Scientist: The target is the sulfate transporter/antisigma-factor antagonist STAS from Chrysiogenaceae: MSSPNQHSVETIDDVVVVTIGEDLNNPRSNMAFNDFLKEVYREHNPRKLLLSFEKVVFIDSSGIKEIILAHRHQQNVKGQLACAQLSTALLDLFKMVRLDKVFKIFPSRGEALEALREMP

The starting nanobody, numbered sequentially along its chain, is: QVQLVESGGGLVQAGGSLRLSCAASGSTSSILLMGWYRQAPGKQRELVAAILLDLLIFYADSVKGRFTISRDNAKNTVYLQMNSLKPGDTAVYYCNLFTVLGGRQGKYWGQGTQVTVSS

The two are predicted to dock like this:
Amino acid sequence: MSSPNQHSVETIDDVVVVTIGEDLNNPRSNMAFNDFLKEVYREHNPRKLLLSFEKVVFIDSSGIKEIILAHRHQQNVKGQLACAQLSTALLDLFKMVRLDKVFKIFPSRGEALEALREMP
Amino acid sequence: QVQLVESGGGLVQAGGSLRLSCAASGSTSSILLMGWYRQAPGKQRELVAAILLDLLIFYADSVKGRFTISRDNAKNTVYLQMNSLKPGDTAVYYCNLFTVLGGRQGKYWGQGTQVTVSS
Repeated sequence: MSSPNQHSVETIDDVVVVTIGEDLNNPRSNMAFNDFLKEVYREHNPRKLLLSFEKVVFIDSSGIKEIILAHRHQQNVKGQLACAQLSTALLDLFKMVRLDKVFKIFPSRGEALEALREMP
Repeated sequence: QVQLVESGGGLVQAGGSLRLSCAASGSTSSILLMGWYRQAPGKQRELVAAILLDLLIFYADSVKGRFTISRDNAKNTVYLQMNSLKPGDTAVYYCNLFTVLGGRQGKYWGQGTQVTVSS
């Protein structure tokens, strides 16, 4: 269970859903997210991981690094990662740095869950 | 706030090699993406290669296996090693830098360096 204004995790079918609970825009928030993900990996060992950006307004370069490392982790365990609910500004940022070519990105949580359900 | 200086272009025969360098100076602490684009006369500027946070490397299909991008973080310098050059690689090559700080984005371009590959 996360502290106020912090991240949360839930399992929906075979998908582990992490809701990012604060901006990823400074050393403290980025470290806290990294630590949270390490516990998700240890406790849930997700084959299918969904990152929800519904509460994220700002992300800095170190925050982007954490998302790339999450993707790499899922690749290393031969699992899946998807991102959902990015604001228009965040989606534009991801496209500008070509992360839309790397991540599976969906407008809504429901669409992301449907896509992940269809994967092995 | 950021200045980019390219070097290493020139005239080379097909099959030859060139190494491009791009040094970044100024406010470089928030660099997200560094890369190389090129533009031939009458064509649109296209991505050649890019490095994202020293974690991901992207190449255009037309250069994959022939070009190698690398970065020296101590010097904030990105390199493009171009091998097995073809006349179709002739273009002005531009260094590009993309920064994000506090939600503010910056996109910076060098002035370009000419690469000419003769048959």

Colleague: All structures and binding outcomes here are computational estimates, not measurements.

Scientist: The first candidate puts glycine in place of the binder's Leu52, lysine in place of Phe58 and serine in place of Gly102. What happens?

Colleague: Predicted affinity is far lower, and no reliable pose emerges. Leu52 had touched target Ile68, Val97 and Leu99, and Phe58 target Arg98 and Val102, so lost hydrophobic packing is a plausible cause.

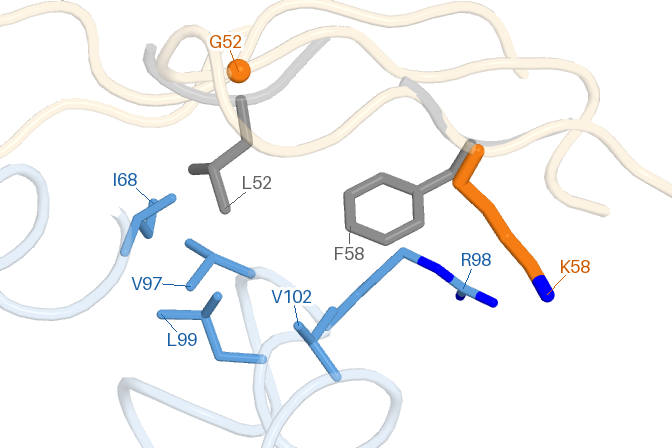
Binder Gly52 and Lys58 overlaid on the earlier pose, with old side chains gray, new ones orange, and target residues, including Ile68 and Arg98, blue. In every panel, a dashed line is a polar contact in that particular model; the discussion ignores those that don't recur across predictions.

Scientist: And isoleucine in place of Leu56, serine in place of Phe58 and leucine in place of Phe98?

Colleague: These are predicted to impair binding. Ile56 preserves its contacts, but Ser58 loses target Val102 and only grazes Arg98, while Leu98 gives up target Leu93 and Val97.

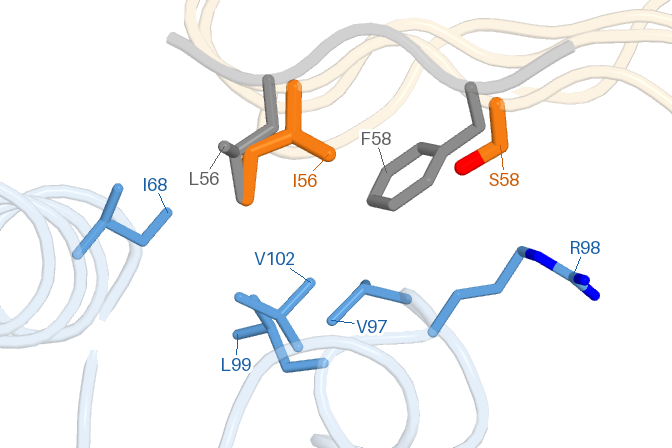
Substituted binder Ile56 and Ser58 near target Ile68, Arg98 and Val102.

Scientist: Glutamine in place of Leu33?

Colleague: Predicted affinity is higher, making this the current lead. Gln33 still rests against target Val97, and binder Tyr37 gains a hydrogen bond to target Arg98, so the benefit may be indirect.

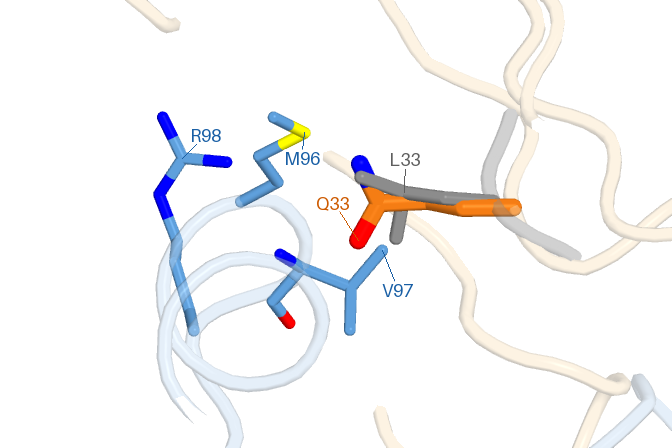
Glutamine in place of binder Leu33, near target Val97 and Arg98.

Scientist: On that lead, tryptophan in place of Leu55?

Colleague: That is predicted to be deleterious. The ring keeps target Ile68 and Arg72 but loses Lys65, Leu69 and the backbone hydrogen bond to Arg72. Leucine probably fits this helix better.

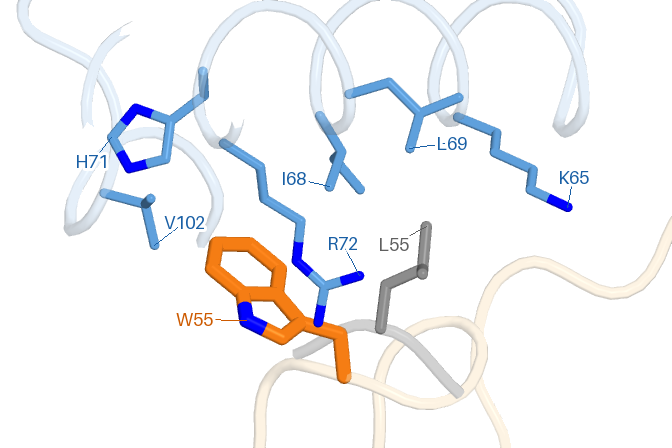
Tryptophan in place of binder Leu55, beside target Lys65, Ile68 and Arg72.

Scientist: What about valine in place of Leu32, histidine in place of Leu52 and alanine in place of Val100?

Colleague: Predicted affinity is much lower. His52 hydrogen-bonds to the target's Val97 backbone but leaves Ile68, and the bonds to target Arg72 and Arg98 disappear. A polar ring may suit this hydrophobic patch poorly, though its effect isn't isolated.

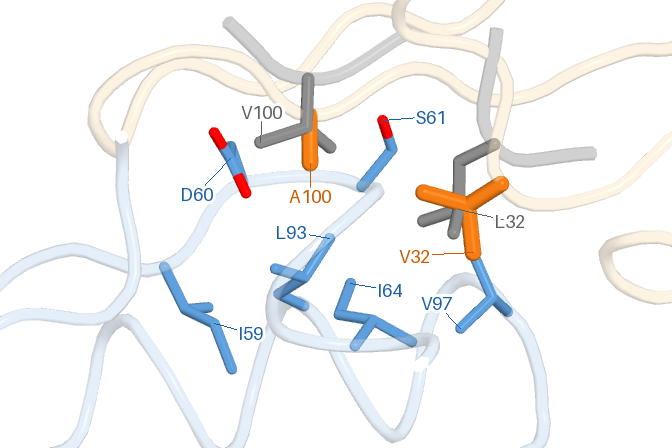
Substituted binder Val32 and Ala100 near target Ser61, Ile64 and Leu93.

Scientist: Isoleucine in place of Leu55, phenylalanine in place of Leu56 and leucine in place of Gly103?

Colleague: Together they are predicted to impair binding. Phe56 adds target Leu99 and Leu103 meets the target's Phe58, but Ile55 loses target Leu69 and Arg72, hydrogen bond included, which may outweigh those gains.

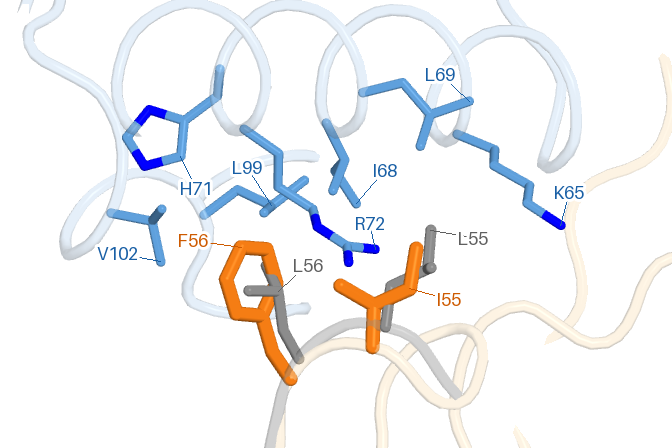
Substituted binder Ile55 and Phe56 near target Ile68, Arg72 and Leu99.

Scientist: Tyrosine in place of Val100?

Colleague: It is predicted to be neutral, so the current lead stands. Tyrosine keeps target Leu93 and loses Asp60, while binder Lys107 reaches target Met96, perhaps compensating.

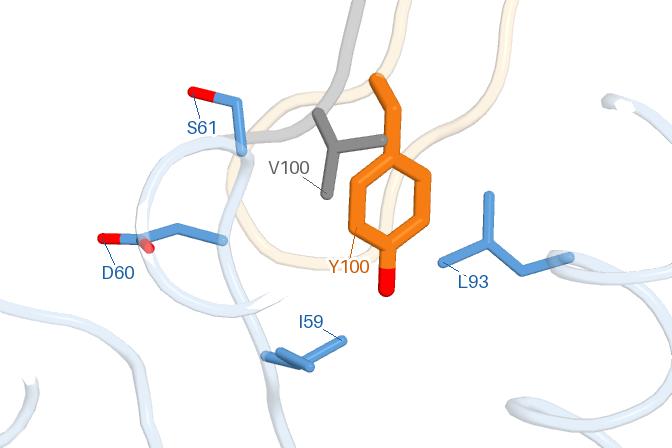
Tyrosine in place of binder Val100, near target Asp60 and Leu93.

Scientist: How does leucine in place of the binder's Phe58 fare?

Colleague: Predicted affinity is far lower. Leucine retains target Arg98 but misses Val102. This lone substitution suggests that hydrophobicity isn't enough without the ring's reach.

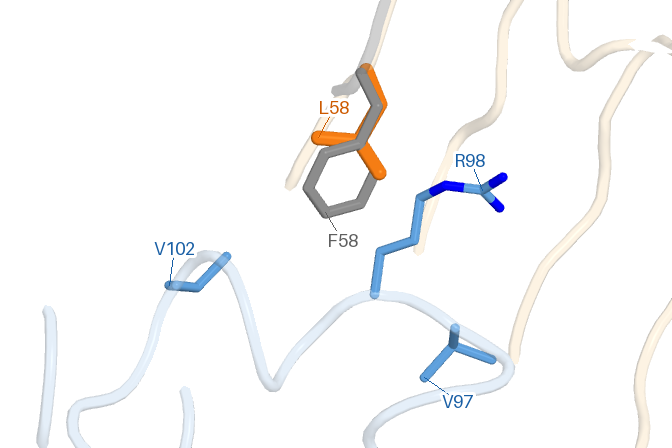
Leucine in place of binder Phe58, near target Arg98 and Val102.

Scientist: Glycine in place of Ser30, isoleucine in place of Leu56 and serine in place of Gly102?

Colleague: The combination is predicted to improve binding and becomes the current lead. Ile56 holds target Ile68 and Val102 as leucine did, and the other two remain peripheral. Binder Val100 gains a backbone hydrogen bond with target Ser61, which may help, but no single substitution can take credit.

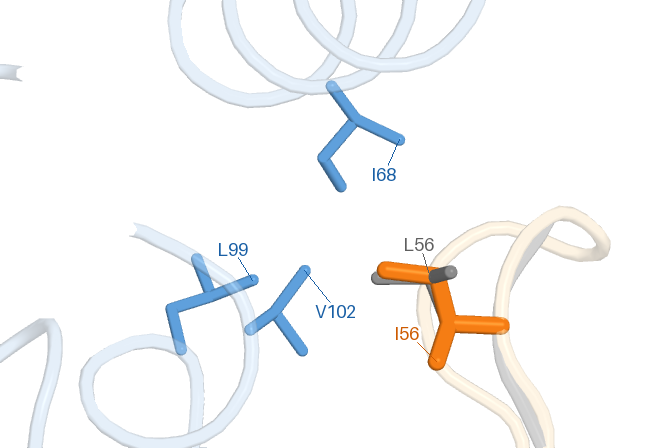
Isoleucine in place of binder Leu56, beside target Ile68 and Val102.

Scientist: Next, valine in place of Leu52, isoleucine in place of Phe98 and aspartate in place of Gly103?

Colleague: Predicted affinity is higher, and all three carry forward. Val52 only brushes the target, and Ile98 keeps target Met96 and Val97 without Leu93. However, Asp103 meets target Phe58, binder Ser102 hydrogen-bonds to target Asn25, and binder Leu55 recovers contact with target Lys65. These gains may offset the reduced packing.

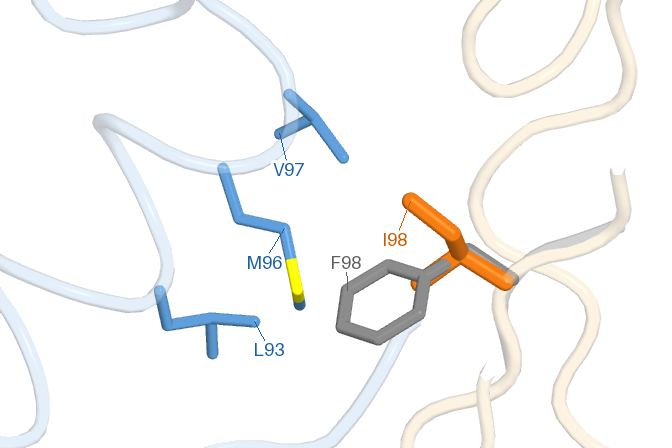
Isoleucine in place of binder Phe98, near target Leu93, Met96 and Val97.

Scientist: Histidine in place of Leu53, isoleucine in place of Leu55 and glutamine in place of Leu101?

Colleague: Predicted affinity is essentially unchanged, and the current lead stays. His53 trades packing against target Ile64 for hydrogen bonding to Ser61, possibly balancing the lost bond between position 55 and target Arg72.

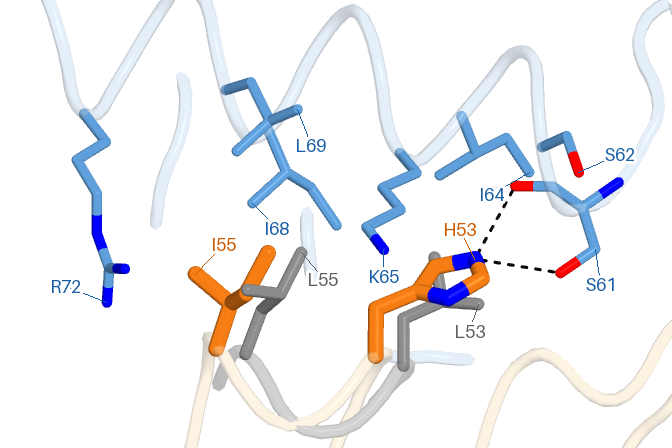
Substituted binder His53 and Ile55 near target Ser61, Lys65 and Arg72.

Scientist: Phenylalanine in place of Val100?

Colleague: It is predicted to be strongly deleterious. The ring adds target Ile59, but the hydrogen bonds to target Ser61 and Asn25 vanish. Tyrosine may have been tolerated because that earlier lead had neither bond to lose.

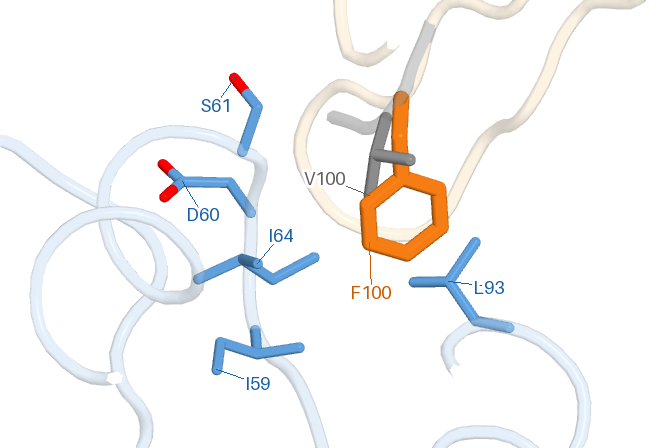
Phenylalanine in place of binder Val100, near target Ile59, Asp60 and Ser61.

Scientist: What of glycine in place of Ile31, arginine in place of Leu53 and methionine in place of Ile98?

Colleague: This candidate has far lower predicted affinity. It cannot be placed reliably, so there are no new contacts to explain why. Leu53 had lain against target Ile64 and Lys65, where arginine might bring charge repulsion.

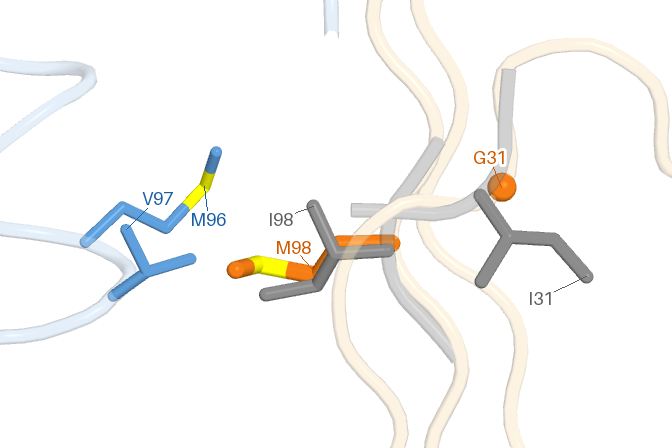
Substituted binder Gly31 and Met98 overlaid on the earlier pose, with target Met96 and Val97.

Scientist: Arginine in place of Gly30, aspartate in place of Phe58 and alanine in place of Val100?

Colleague: They are predicted to impair binding severely, despite salt bridges from Arg30 to target Asp60 and from Asp58 to target Arg98. Position 58 again loses target Val102, and binder Tyr37 and Ser102 lose their hydrogen bonds. Charge pairing seems a poor replacement.

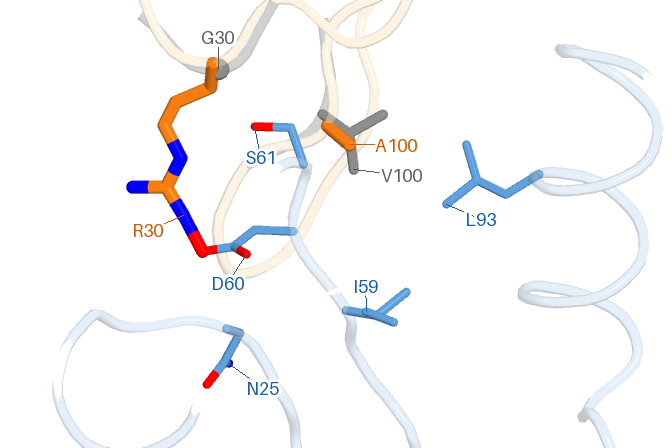
Substituted binder Arg30 and Ala100 near target Asp60, Ser61 and Leu93.

Scientist: Valine in place of Ile56, isoleucine in place of Phe58 and phenylalanine in place of Ser102?

Colleague: Predicted affinity is much lower. Neither Val56 nor Ile58 reaches target Val102, probably because both are smaller, and phenylalanine cannot reproduce serine's hydrogen bond to target Asn25.

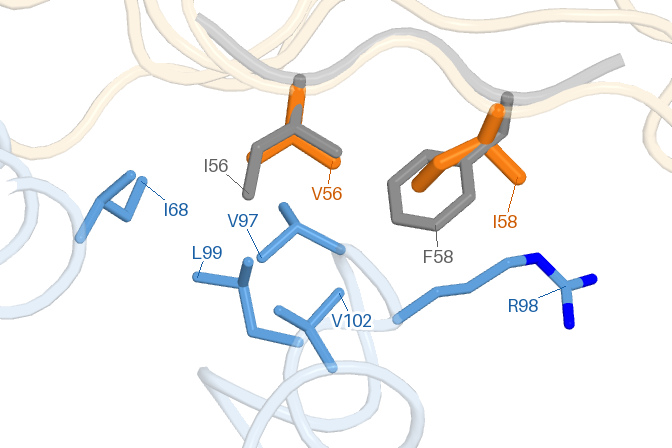
Substituted binder Val56 and Ile58 near target Ile68, Arg98 and Val102.

Scientist: And tryptophan in place of Leu32?

Colleague: That is predicted to be highly deleterious. Beyond target Ile64 and Val97, tryptophan reaches Asp60, Ser61 and Leu93, but binder Val100 and Ser102 lose their hydrogen bonds. Its bulk probably displaces their loop, CDR3.

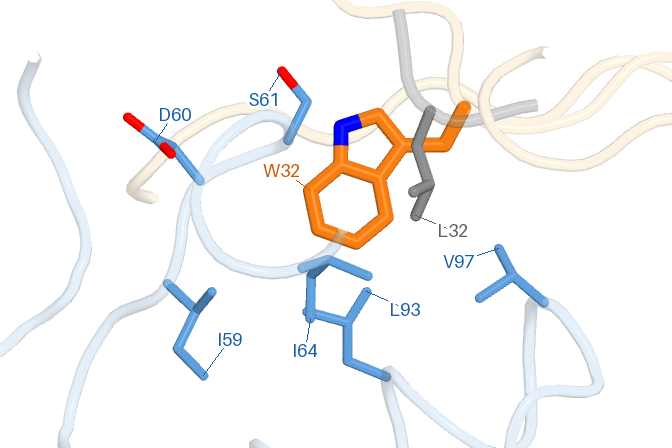
Tryptophan in place of binder Leu32, near target Ser61, Ile64 and Val97.

Scientist: Isoleucine in place of Gly30, phenylalanine in place of Leu32 and methionine in place of Ile98?

Colleague: Predicted affinity is far lower. Phe32 adds target Ser61, but Met98 only skims target Met96 and Val97. Binder Gln33 leaves target Val97, and binder Leu55 loses its bond to target Arg72, suggesting a shifted fit.

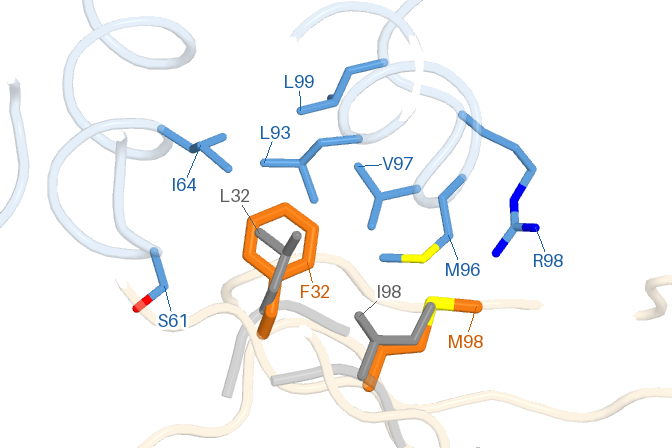
Substituted binder Phe32 and Met98 near target Ile64, Met96 and Val97.

Scientist: Which candidate is best overall?

Colleague: The one carrying Gly30, Gln33, Val52, Ile56, Ile98, Ser102 and Asp103, whose predicted affinity is far higher than the starting nanobody's: QVQLVESGGGLVQAGGSLRLSCAASGSTSGILQMGWYRQAPGKQRELVAAIVLDLIIFYADSVKGRFTISRDNAKNTVYLQMNSLKPGDTAVYYCNLITVLSDRQGKYWGQGTQVTVSS

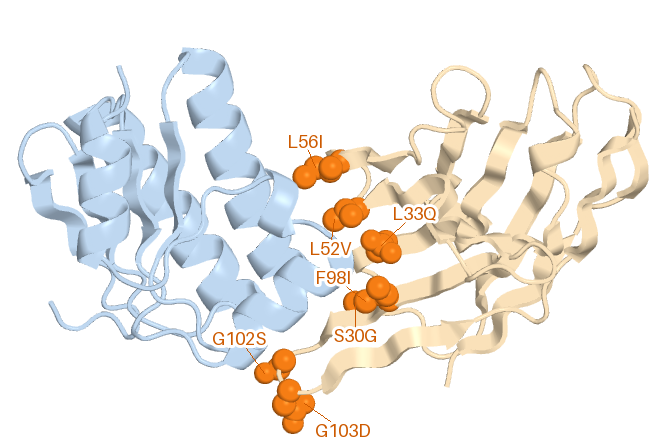
The final complex, with the target pale blue, the binder pale orange and side chains differing from the start as orange spheres.

Scientist: What does this target want from a binder?

Colleague: The predictions favor medium-sized aliphatic side chains against its helices: binder Leu32, Leu53, Leu55, Ile56 and Ile98 covering target Ile64, Ile68, Met96 and Val97. At binder position 58 they favor phenylalanine, spanning target Arg98 and Val102, and at 33 glutamine over leucine.

Around that core, they favor hydrogen bonds from binder Tyr37 and Ser102 to target Arg98 and Asn25, and from the backbones of binder Leu55 and Val100 to target Arg72 and Ser61. They disfavor shrinking binder Phe58, and bulky rings at 32, 55 or 100 that cost those bonds, even when the ring touches more of the target.